The target was the L,D-TPase catalytic domain-containing protein from Cohaesibacter.

Target sequence: MITIKKKPLSISQGHCITGSTVFACALGQTGQTAFKQEGDGATPLTHTRPLYGFYRPDRESKPRSTLPFIPISKSMGWCDAIDHPSYNRRVRLPFGASCEAMWRDDSLYDLVVVLDINITQRQKGRGSALFMHVAREGYKPTEGCIALAKQNLRLLLQVMTTNSRIQIIR

Starting minibinder sequence: QQESEEEREARKQAKKDAAVNKLLDNGEYRNMAEIIAHFDLDDPDEGEIFMDVLDEVLDRREQRQQQQ

Predicted complex (target, then binder):
Amino acid sequence: MITIKKKPLSISQGHCITGSTVFACALGQTGQTAFKQEGDGATPLTHTRPLYGFYRPDRESKPRSTLPFIPISKSMGWCDAIDHPSYNRRVRLPFGASCEAMWRDDSLYDLVVVLDINITQRQKGRGSALFMHVAREGYKPTEGCIALAKQNLRLLLQVMTTNSRIQIIR
Amino acid sequence: QQESEEEREARKQAKKDAAVNKLLDNGEYRNMAEIIAHFDLDDPDEGEIFMDVLDEVLDRREQRQQQQ
Repeated sequence: MITIKKKPLSISQGHCITGSTVFACALGQTGQTAFKQEGDGATPLTHTRPLYGFYRPDRESKPRSTLPFIPISKSMGWCDAIDHPSYNRRVRLPFGASCEAMWRDDSLYDLVVVLDINITQRQKGRGSALFMHVAREGYKPTEGCIALAKQNLRLLLQVMTTNSRIQIIR
Repeated sequence: QQESEEEREARKQAKKDAAVNKLLDNGEYRNMAEIIAHFDLDDPDEGEIFMDVLDEVLDRREQRQQQQ
């Protein structure tokens, strides 16, 4: 069991807890919500699992993990257009609807875990691109993702499997 | 053995089609682990096929649920 829990007296910082290990993490800028909607800036309160991940092959070796990891390319995007058939799916750039580029200039997507939030049971508008990824310095807020320091995310990936359970609670 | 680009694309498409057909047998109870198990994701061609197969499987499952 991996637990994501908000820190007392913080809106957007939390702890990632696995066994006896505790990692700091950043959460959504607007806090947590049980009723995730696209663009609300919140981390969803839910139970989920990791599916697979992405890494920057120019910056990272493939992570040591039983999760499968796919190298990011400059043509890789992720669609967040609510009404598009590819909503919350990987797409190829250039793309004719709203999407984010996965090949970033910053370090945020040097390691990415795709969580099963609105992916295998998709509902339009209920959120997209809800990942675990690398934190900004100082654990600055996310738009709803869960962000860990890169070194700590590497350690977490060594014990994470597709059968891991992730609970995101208050 | 070197294969032409046309042969490579035909092989990739055939693997995509076979994987999609096998993965739709169980509906929502098929999971990502079953999809992942069809691929050697250390191979760059396999990663590309995996992402295309994943998209197709998820789209077809949604279409089946809408028809129920």

All structures and binding changes below were predicted by computation, and none was measured.

## Mutant 1

M51->R + D52->P changed two neighbours in the binder's helix 3. M51 had packed against target F54, I70, M76 and R90, while D52 had formed salt bridges with target R90 and R92. Provided both substitutions were present, the binder's hold was predicted to loosen greatly, so the starting design remained the baseline, the best design so far. No reliable pose emerged. Arginine probably suited the largely nonpolar patch poorly, and proline both removed a charge and risked breaking the helix.

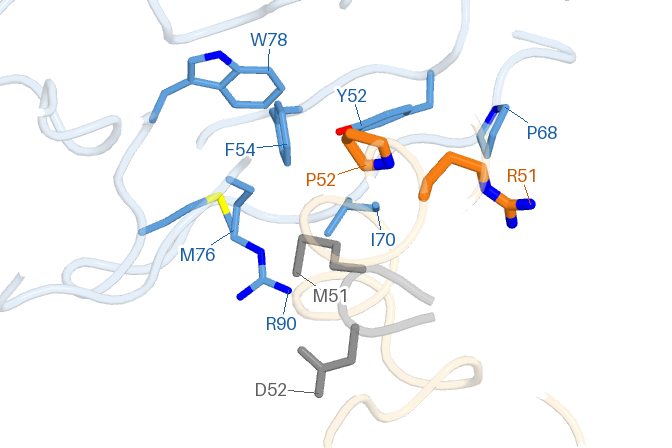
M51->R + D52->P laid onto the earlier pose, with old side chains in gray, new ones in orange, and target residues including F54, I70, M76 and R90 in blue. Only one of the repeated predictions is pictured each time, with dashes for its possible hydrogen bonds; the text counts only contacts that most of the models share.

## Mutant 2

In I36->P + E48->A + D52->P, the isoleucine had rested on target P68, the glutamate had paired with target R92, and the aspartate with R90 and R92. Taken as a whole, this mutant was expected to bind far less tightly than the baseline. It could not be placed with confidence. Proline lacks the amide hydrogen that a helix uses for bonding, so helices 2 and 3 may both have suffered.

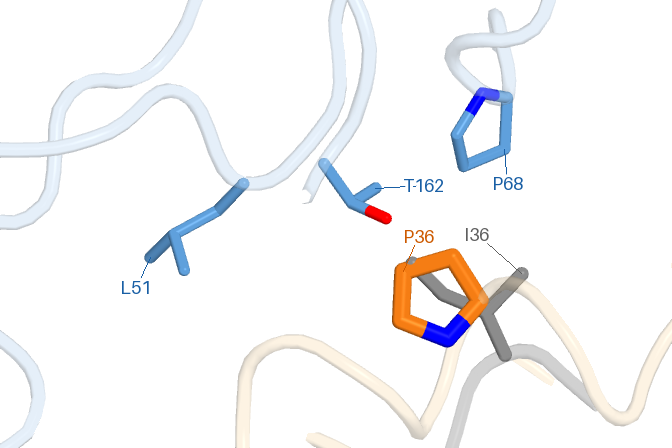
I36->P beside target L51, P68 and T162.

## Mutant 3

D55->Q + E62->A removed two acids from helix 3. D55 had only grazed target R89 and R90, whereas E62 had formed salt bridges with target R89 and R122. The prediction for this pair: weaker binding. Q55 packed against target R89 and R90 and hydrogen-bonded to R90, but A62 made no lasting contact. The lost salt bridges seemingly outweighed whatever glutamine added.

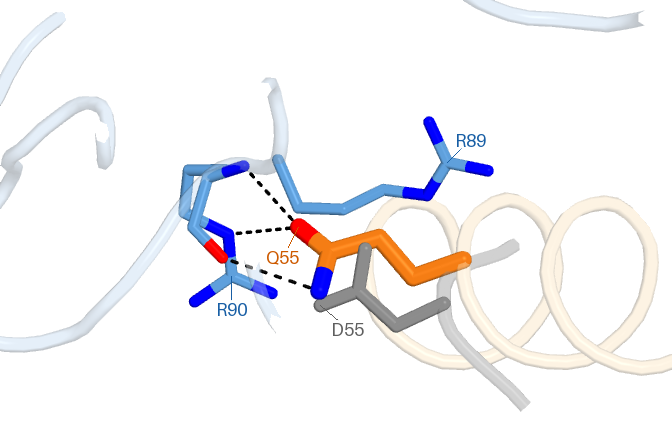
D55->Q beside target R89 and R90.

## Mutant 4

E48->D + M51->E + L54->F altered a salt bridge to target R92, the methionine on the target patch around I70, and a leucine lying against target Y52. With these substitutions present, the modelled hold loosened. The pose was too uncertain to read, though burying glutamate among nonpolar groups would plausibly have been costly.

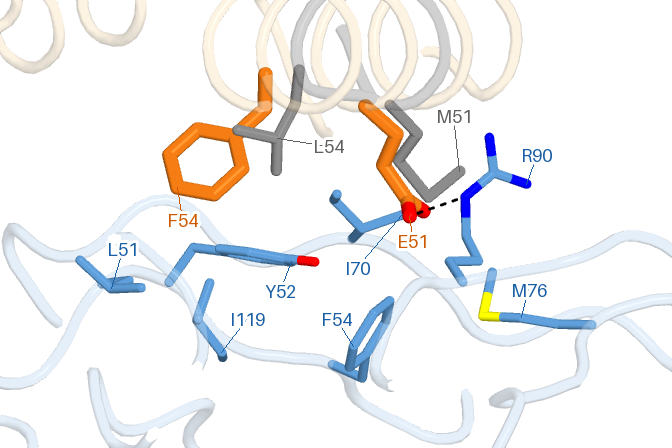
M51->E + L54->F among target Y52, F54, I70, M76 and R90.

## Mutant 5

M32->E + L54->M replaced side chains that had leaned on target L51 and Y52, respectively. Taken together, the two were predicted to give looser binding than the baseline. No dependable pose was found. A charge at binder position 32 may have spoiled a nonpolar contact, but its effect could not be separated from that of the new methionine.

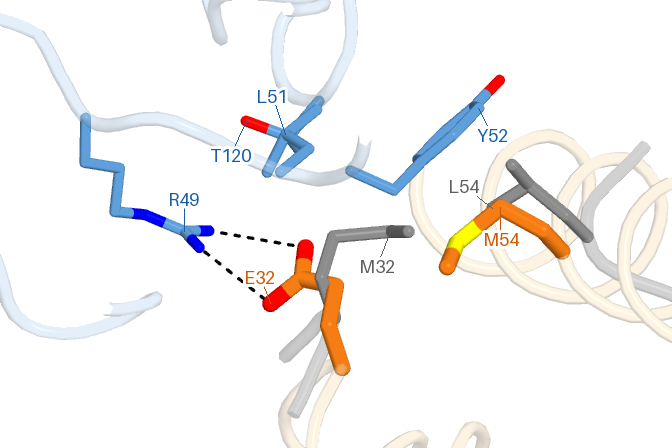
M32->E + L54->M near target R49, L51, Y52 and T120.

## Mutant 6

D40->N + D55->Q turned two acids into amides. D40, in a loop, had lacked a steady partner, and D55 had just brushed target R89 and R90. The computed effect: stronger binding, which made this the new baseline. N40 still had no stable contact, while Q55 packed on both arginines and hydrogen-bonded to the backbone of R90. Glutamine's longer reach was the likely explanation, although it was not tested alone. The result also pointed to E62->A as the liability in mutant 3.

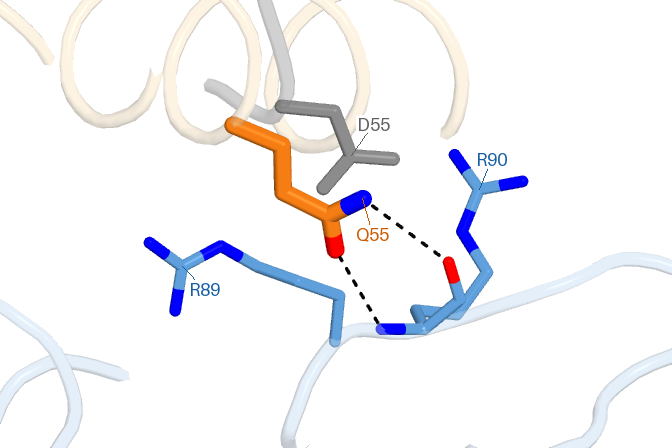
D55->Q with target R89 and R90.

## Mutant 7

D52->Y + L54->E exchanged the acid bridging target R90 and R92 and the leucine touching target Y52. Provided both were in place, the hold was expected to slacken sharply. Y52 of the binder found no steady partner, E54 packed on and hydrogen-bonded to target Y52, and binder L41 left target P68. The new hydrogen bond apparently could not make up for the lost charge pairing.

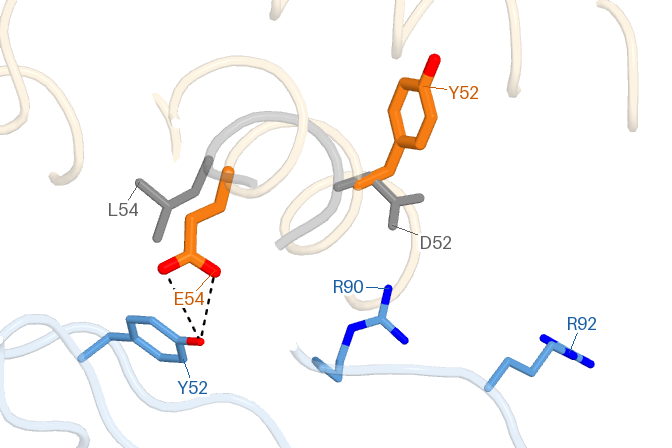
D52->Y + L54->E beside target Y52, R90 and R92.

## Mutant 8

K16->F + L58->D changed a helix 1 lysine with no lasting contact and a helix 3 leucine that had packed on target R89 and T120. Taken as a pair, they were predicted to tighten binding, and both entered the baseline. F16 made no steady contact, and D58 still touched target T120. Elsewhere, binder F50 gained packing on target P68, and binder R61 hydrogen-bonded to the backbone of target T120. An acid may have suited this arginine-rich region, although D58 formed no salt bridge.

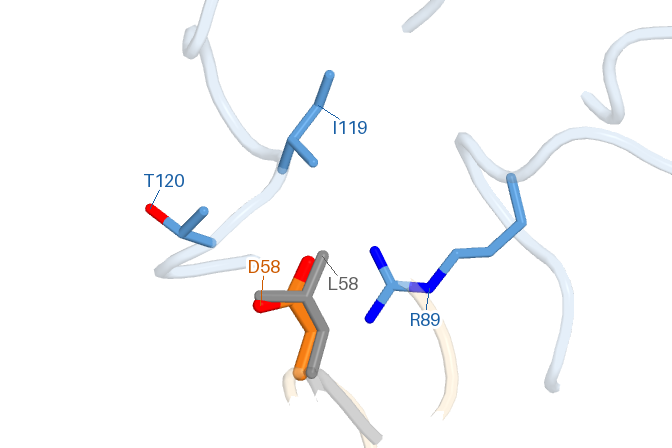
L58->D near target R89, I119 and T120.

## Mutant 9

L41->R + L54->P replaced a loop leucine resting on target P68 and a helical leucine resting on target Y52. The forecast: much weaker binding. The binder had no trustworthy placement. Proline probably distorted helix 3, while arginine brought charge to a nonpolar contact.

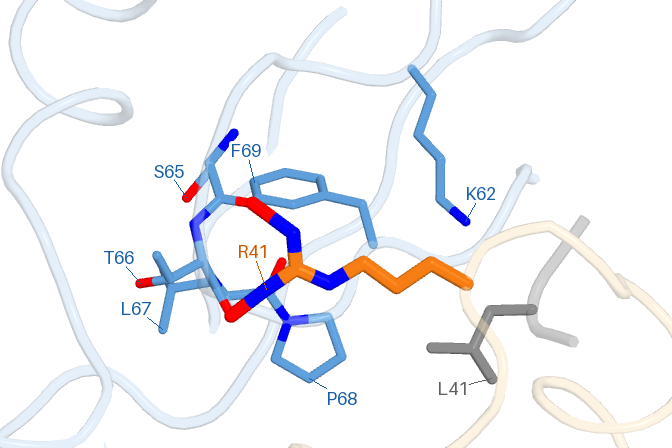
L41->R near target K62, L67, P68 and F69.

## Mutant 10

Next came F50->W + Q55->E. F50 had packed against target Y52, P68 and I70, and Q55 had lain along target R89 and R90, bonding to the latter's backbone. With both substitutions present, the computed hold loosened greatly. W50 kept only target I70, E55 skimmed the surface, and binder E48 lost its backbone hydrogen bond with target R90. Tryptophan may have been too bulky, and glutamate's side chain could not donate a hydrogen bond as glutamine's had.

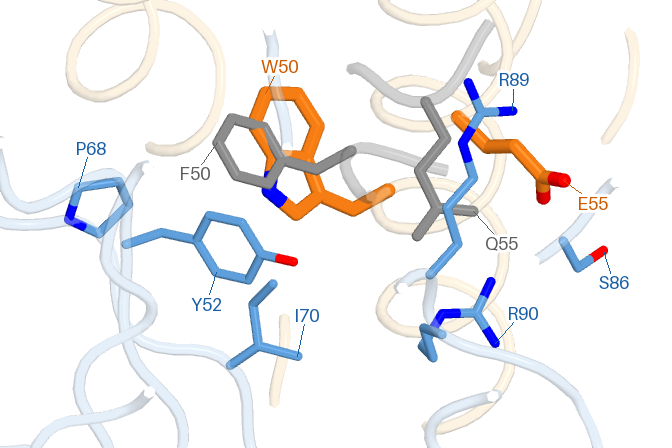
F50->W + Q55->E with target Y52, P68, I70, R89 and R90.

## Mutant 11

L41->F + D58->L enlarged the loop residue on target P68 and restored leucine where aspartate had touched target T120. Taken as a whole, the mutant was modelled as binding far less tightly than the baseline. The pose shifted, F41 moved onto target I70, and L58 had no steady partner. Binder D42 also lost its salt bridge to target K62. The larger ring may have pushed the binder out of register, though the reversion could have contributed.

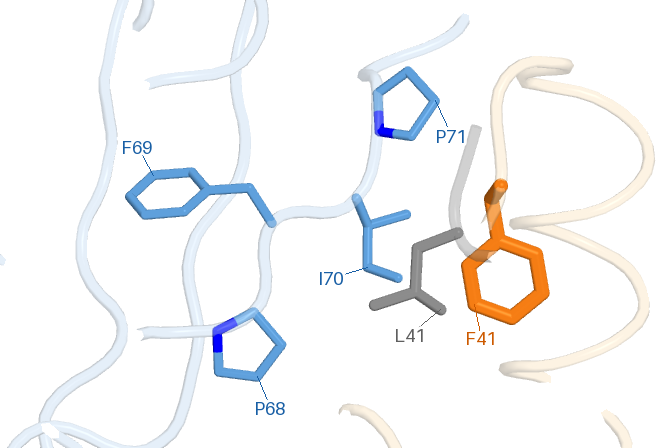
L41->F beside target P68, F69, I70 and P71.

## Mutant 12

Q55->S + R61->K + E62->K ran along helix 3. Q55 and R61 had hydrogen-bonded to the backbones of target R90 and T120, respectively, and E62 had paired with target R89 and R122. The predicted result: a large loss of binding. S55 scarcely reached target R89, K61 made no stable contact, and K62 sat near the like charge of target R122. Binder D59 picked up a salt bridge to R122, but repulsion and lost hydrogen bonds probably dominated.

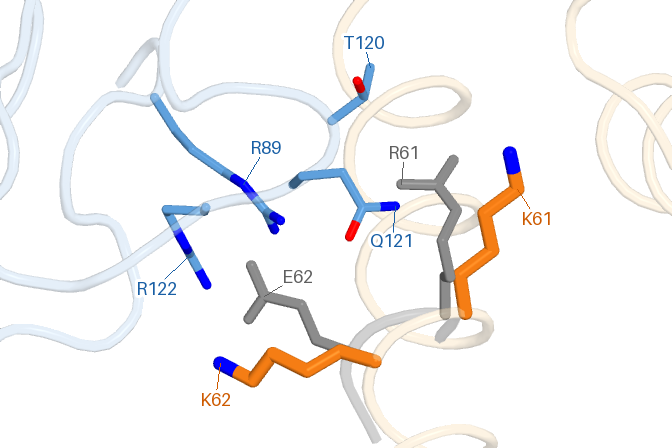
R61->K + E62->K near target R89, T120 and R122.

## Mutant 13

D42->E + F50->V + R61->K altered the salt bridge to target K62, the ring on target Y52, P68 and I70, and the hydrogen bond to target T120. Provided all three were present, the hold was predicted to become much looser. In a shifted pose, E42 and K61 had no steady partners, and V50 reached only target I70. Valine was probably too small to replace the ring, and conserving charge at the other two sites did not conserve their contacts.

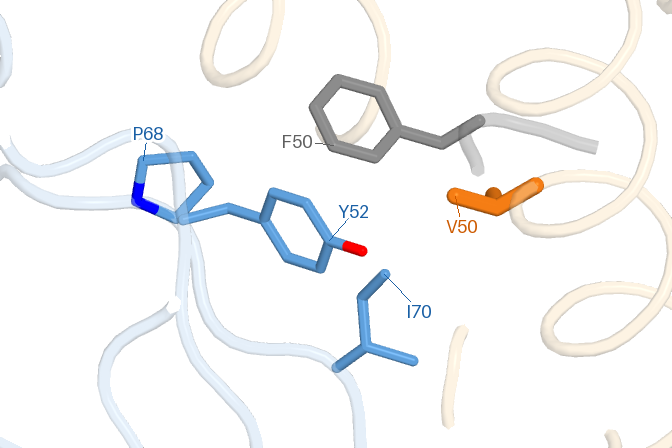
F50->V beside target Y52, P68 and I70.

## Mutant 14

Y29->G + N40->D + Q55->D removed a loop tyrosine that had grazed target R49 and reversed mutant 6. N40 had lacked a stable contact, while Q55 had engaged target R89 and R90. Taken together, these were expected to bind less tightly than the baseline. G29 and D40 had no steady partners, D55 touched only target R89, and binder R61 lost its bond to target T120. This fitted a preference for glutamine at 55, again without isolating it.

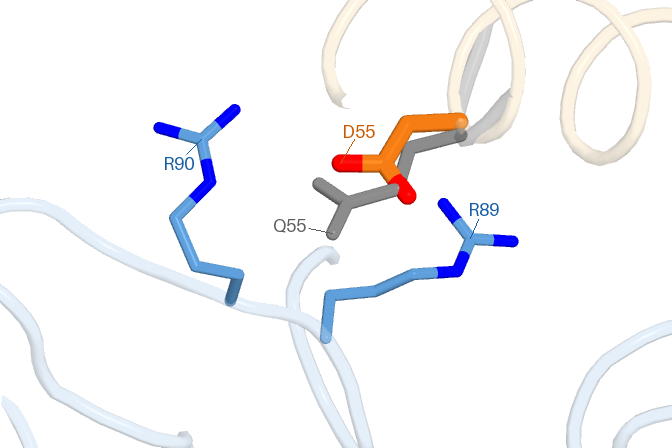
Q55->D beside target R89 and R90.

## Mutant 15

E48->D + D52->V shortened one acid and removed another. E48 had packed and paired with target R92 and made a backbone hydrogen bond with target R90, which D52 had salt-bridged. The modelled consequence: far weaker binding. D48 switched to target R90, V52 hardly touched it, and binder F50 lost target Y52. A single short acid apparently could not serve both arginines.

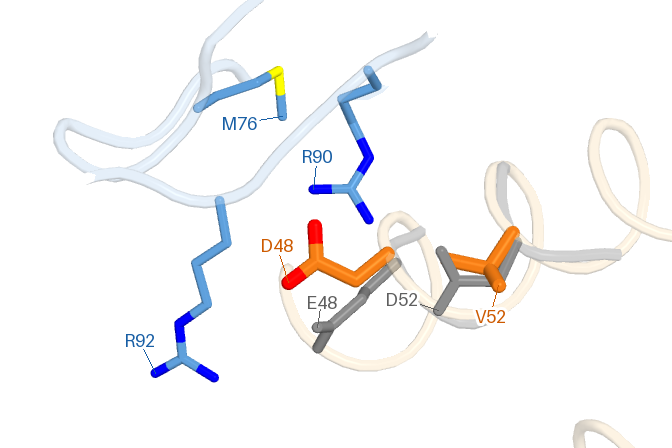
E48->D + D52->V with target M76, R90 and R92.

## Mutant 16

K12->L + Q13->R + E48->L changed two helix 1 residues without steady contacts and the glutamate that had engaged target R90 and R92. With all three present, the hold was predicted to tighten, and they joined the baseline. The pose shifted, and L48 packed on target S75, M76 and R92. Binder E9 now paired with R92, although the new R13 lay near that same positive charge, and L12 made no lasting contact. Binder M32 and A33 gained packing on target Y52 and P68, respectively, as F50 and L41 gave theirs up. Leucine plausibly added nonpolar contact while E9 took over the salt bridge, but no single substitution could be credited.

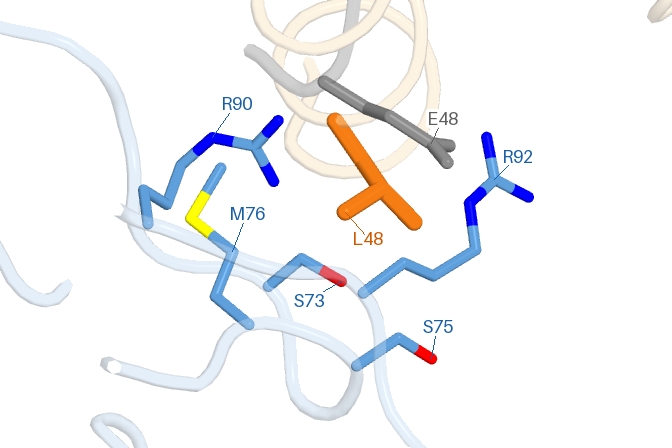
E48->L, with the old binder laid onto the new pose, near target S75, M76, R90 and R92.

## Mutant 17

R13->N + I36->Q replaced the arginine near target R92 and the helix 2 isoleucine on target Y52, P68 and I70. Taken as a pair, they were computed to bind far less tightly than the baseline. The pose moved, N13 had no stable partner, Q36 kept only target P68, and binder E9 lost its salt bridge. A polar amide on the nonpolar patch probably cost more than any relief from repulsion gained.

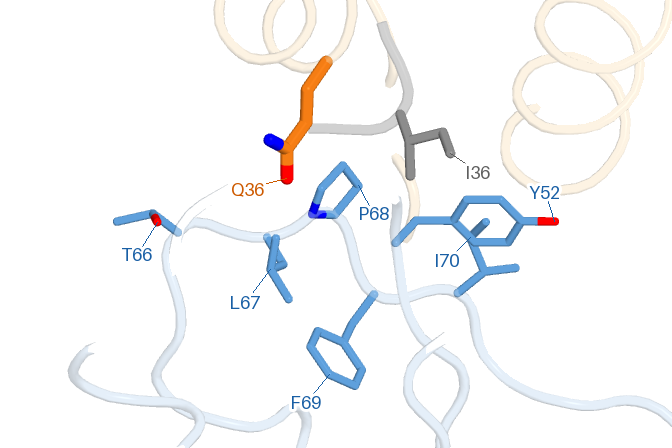
I36->Q among target Y52, P68, F69 and I70.

## Mutant 18

I36->V + L48->R trimmed the side chain on target Y52, P68 and I70 and put a charge where leucine had met target S75, M76 and R92. The expected effect: greatly weakened binding. No convincing pose emerged. R48 may have been repelled by target R90 and R92, and valine may have filled its site less well.

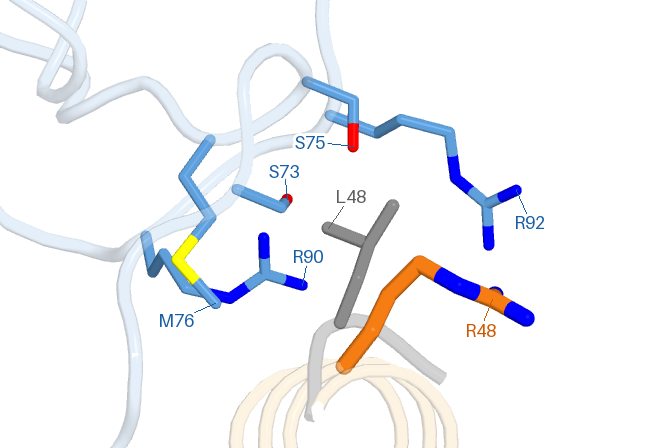
L48->R near target S75, M76, R90 and R92.

## Mutant 19

D42->K + F50->W reversed the charge paired with target K62 and enlarged the ring on target I70. Provided both were present, the hold was predicted to loosen severely, and the baseline stood. The pose was unresolved, but lysine facing lysine was a likely penalty, and tryptophan had also accompanied a large predicted loss in mutant 10.

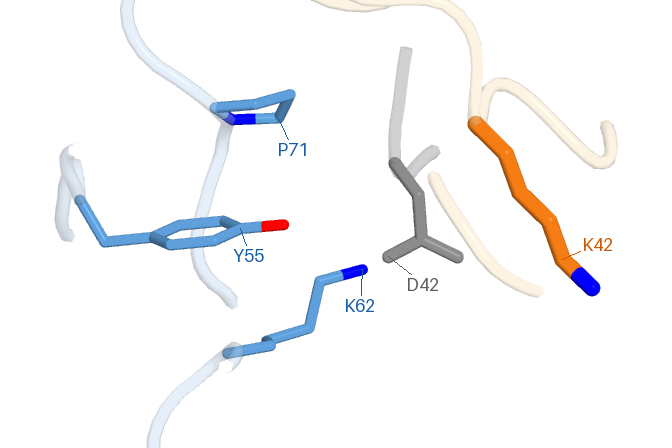
D42->K laid onto the earlier pose, near target Y55, K62 and P71.

## The resulting design

Mutant 16 was the best overall, with a confidently modelled interface and far stronger predicted binding than the start. It carried K12->L + Q13->R + K16->F + D40->N + E48->L + D55->Q + L58->D.

Final sequence: QQESEEEREARLRAKFDAAVNKLLDNGEYRNMAEIIAHFNLDDPDEGLIFMDVLQEVDDRREQRQQQQ

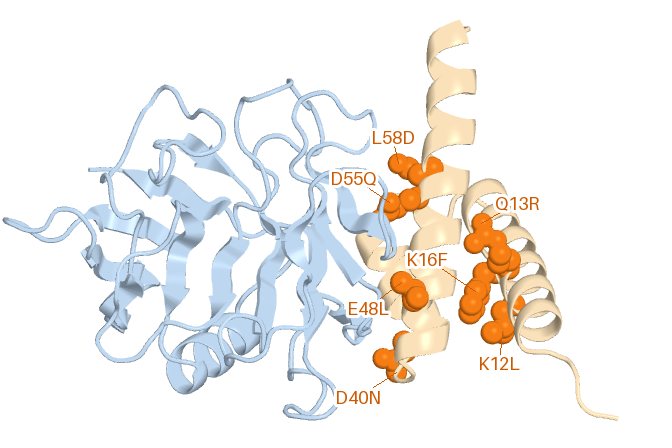
The whole final complex, with the target in pale blue, the binder in pale orange, and side chains that differ from the start as orange spheres.

The predictions favored a nonpolar centre, with binder M32, A33, I36, A37, F50 and M51 covering target Y52, P68 and I70, and leucine at 48 reaching target M76. Around it they favored acids facing the target's positive charges: binder D42 at K62, D52 at R90 and R92, E9 at R92, and D59 at R89. At binder position 55 they preferred glutamine, which could hydrogen-bond to the backbone of target R90.

Because substitutions always came in groups, the warnings about single sites remained inferences. The predictions disfavored prolines in the binder's helices, polar or charged replacements at 32, 36 and 51, larger or smaller side chains at 50, bulkier ones at 41, loss of the acid at 52 or 62, and positive charge at 42, 48 or 62.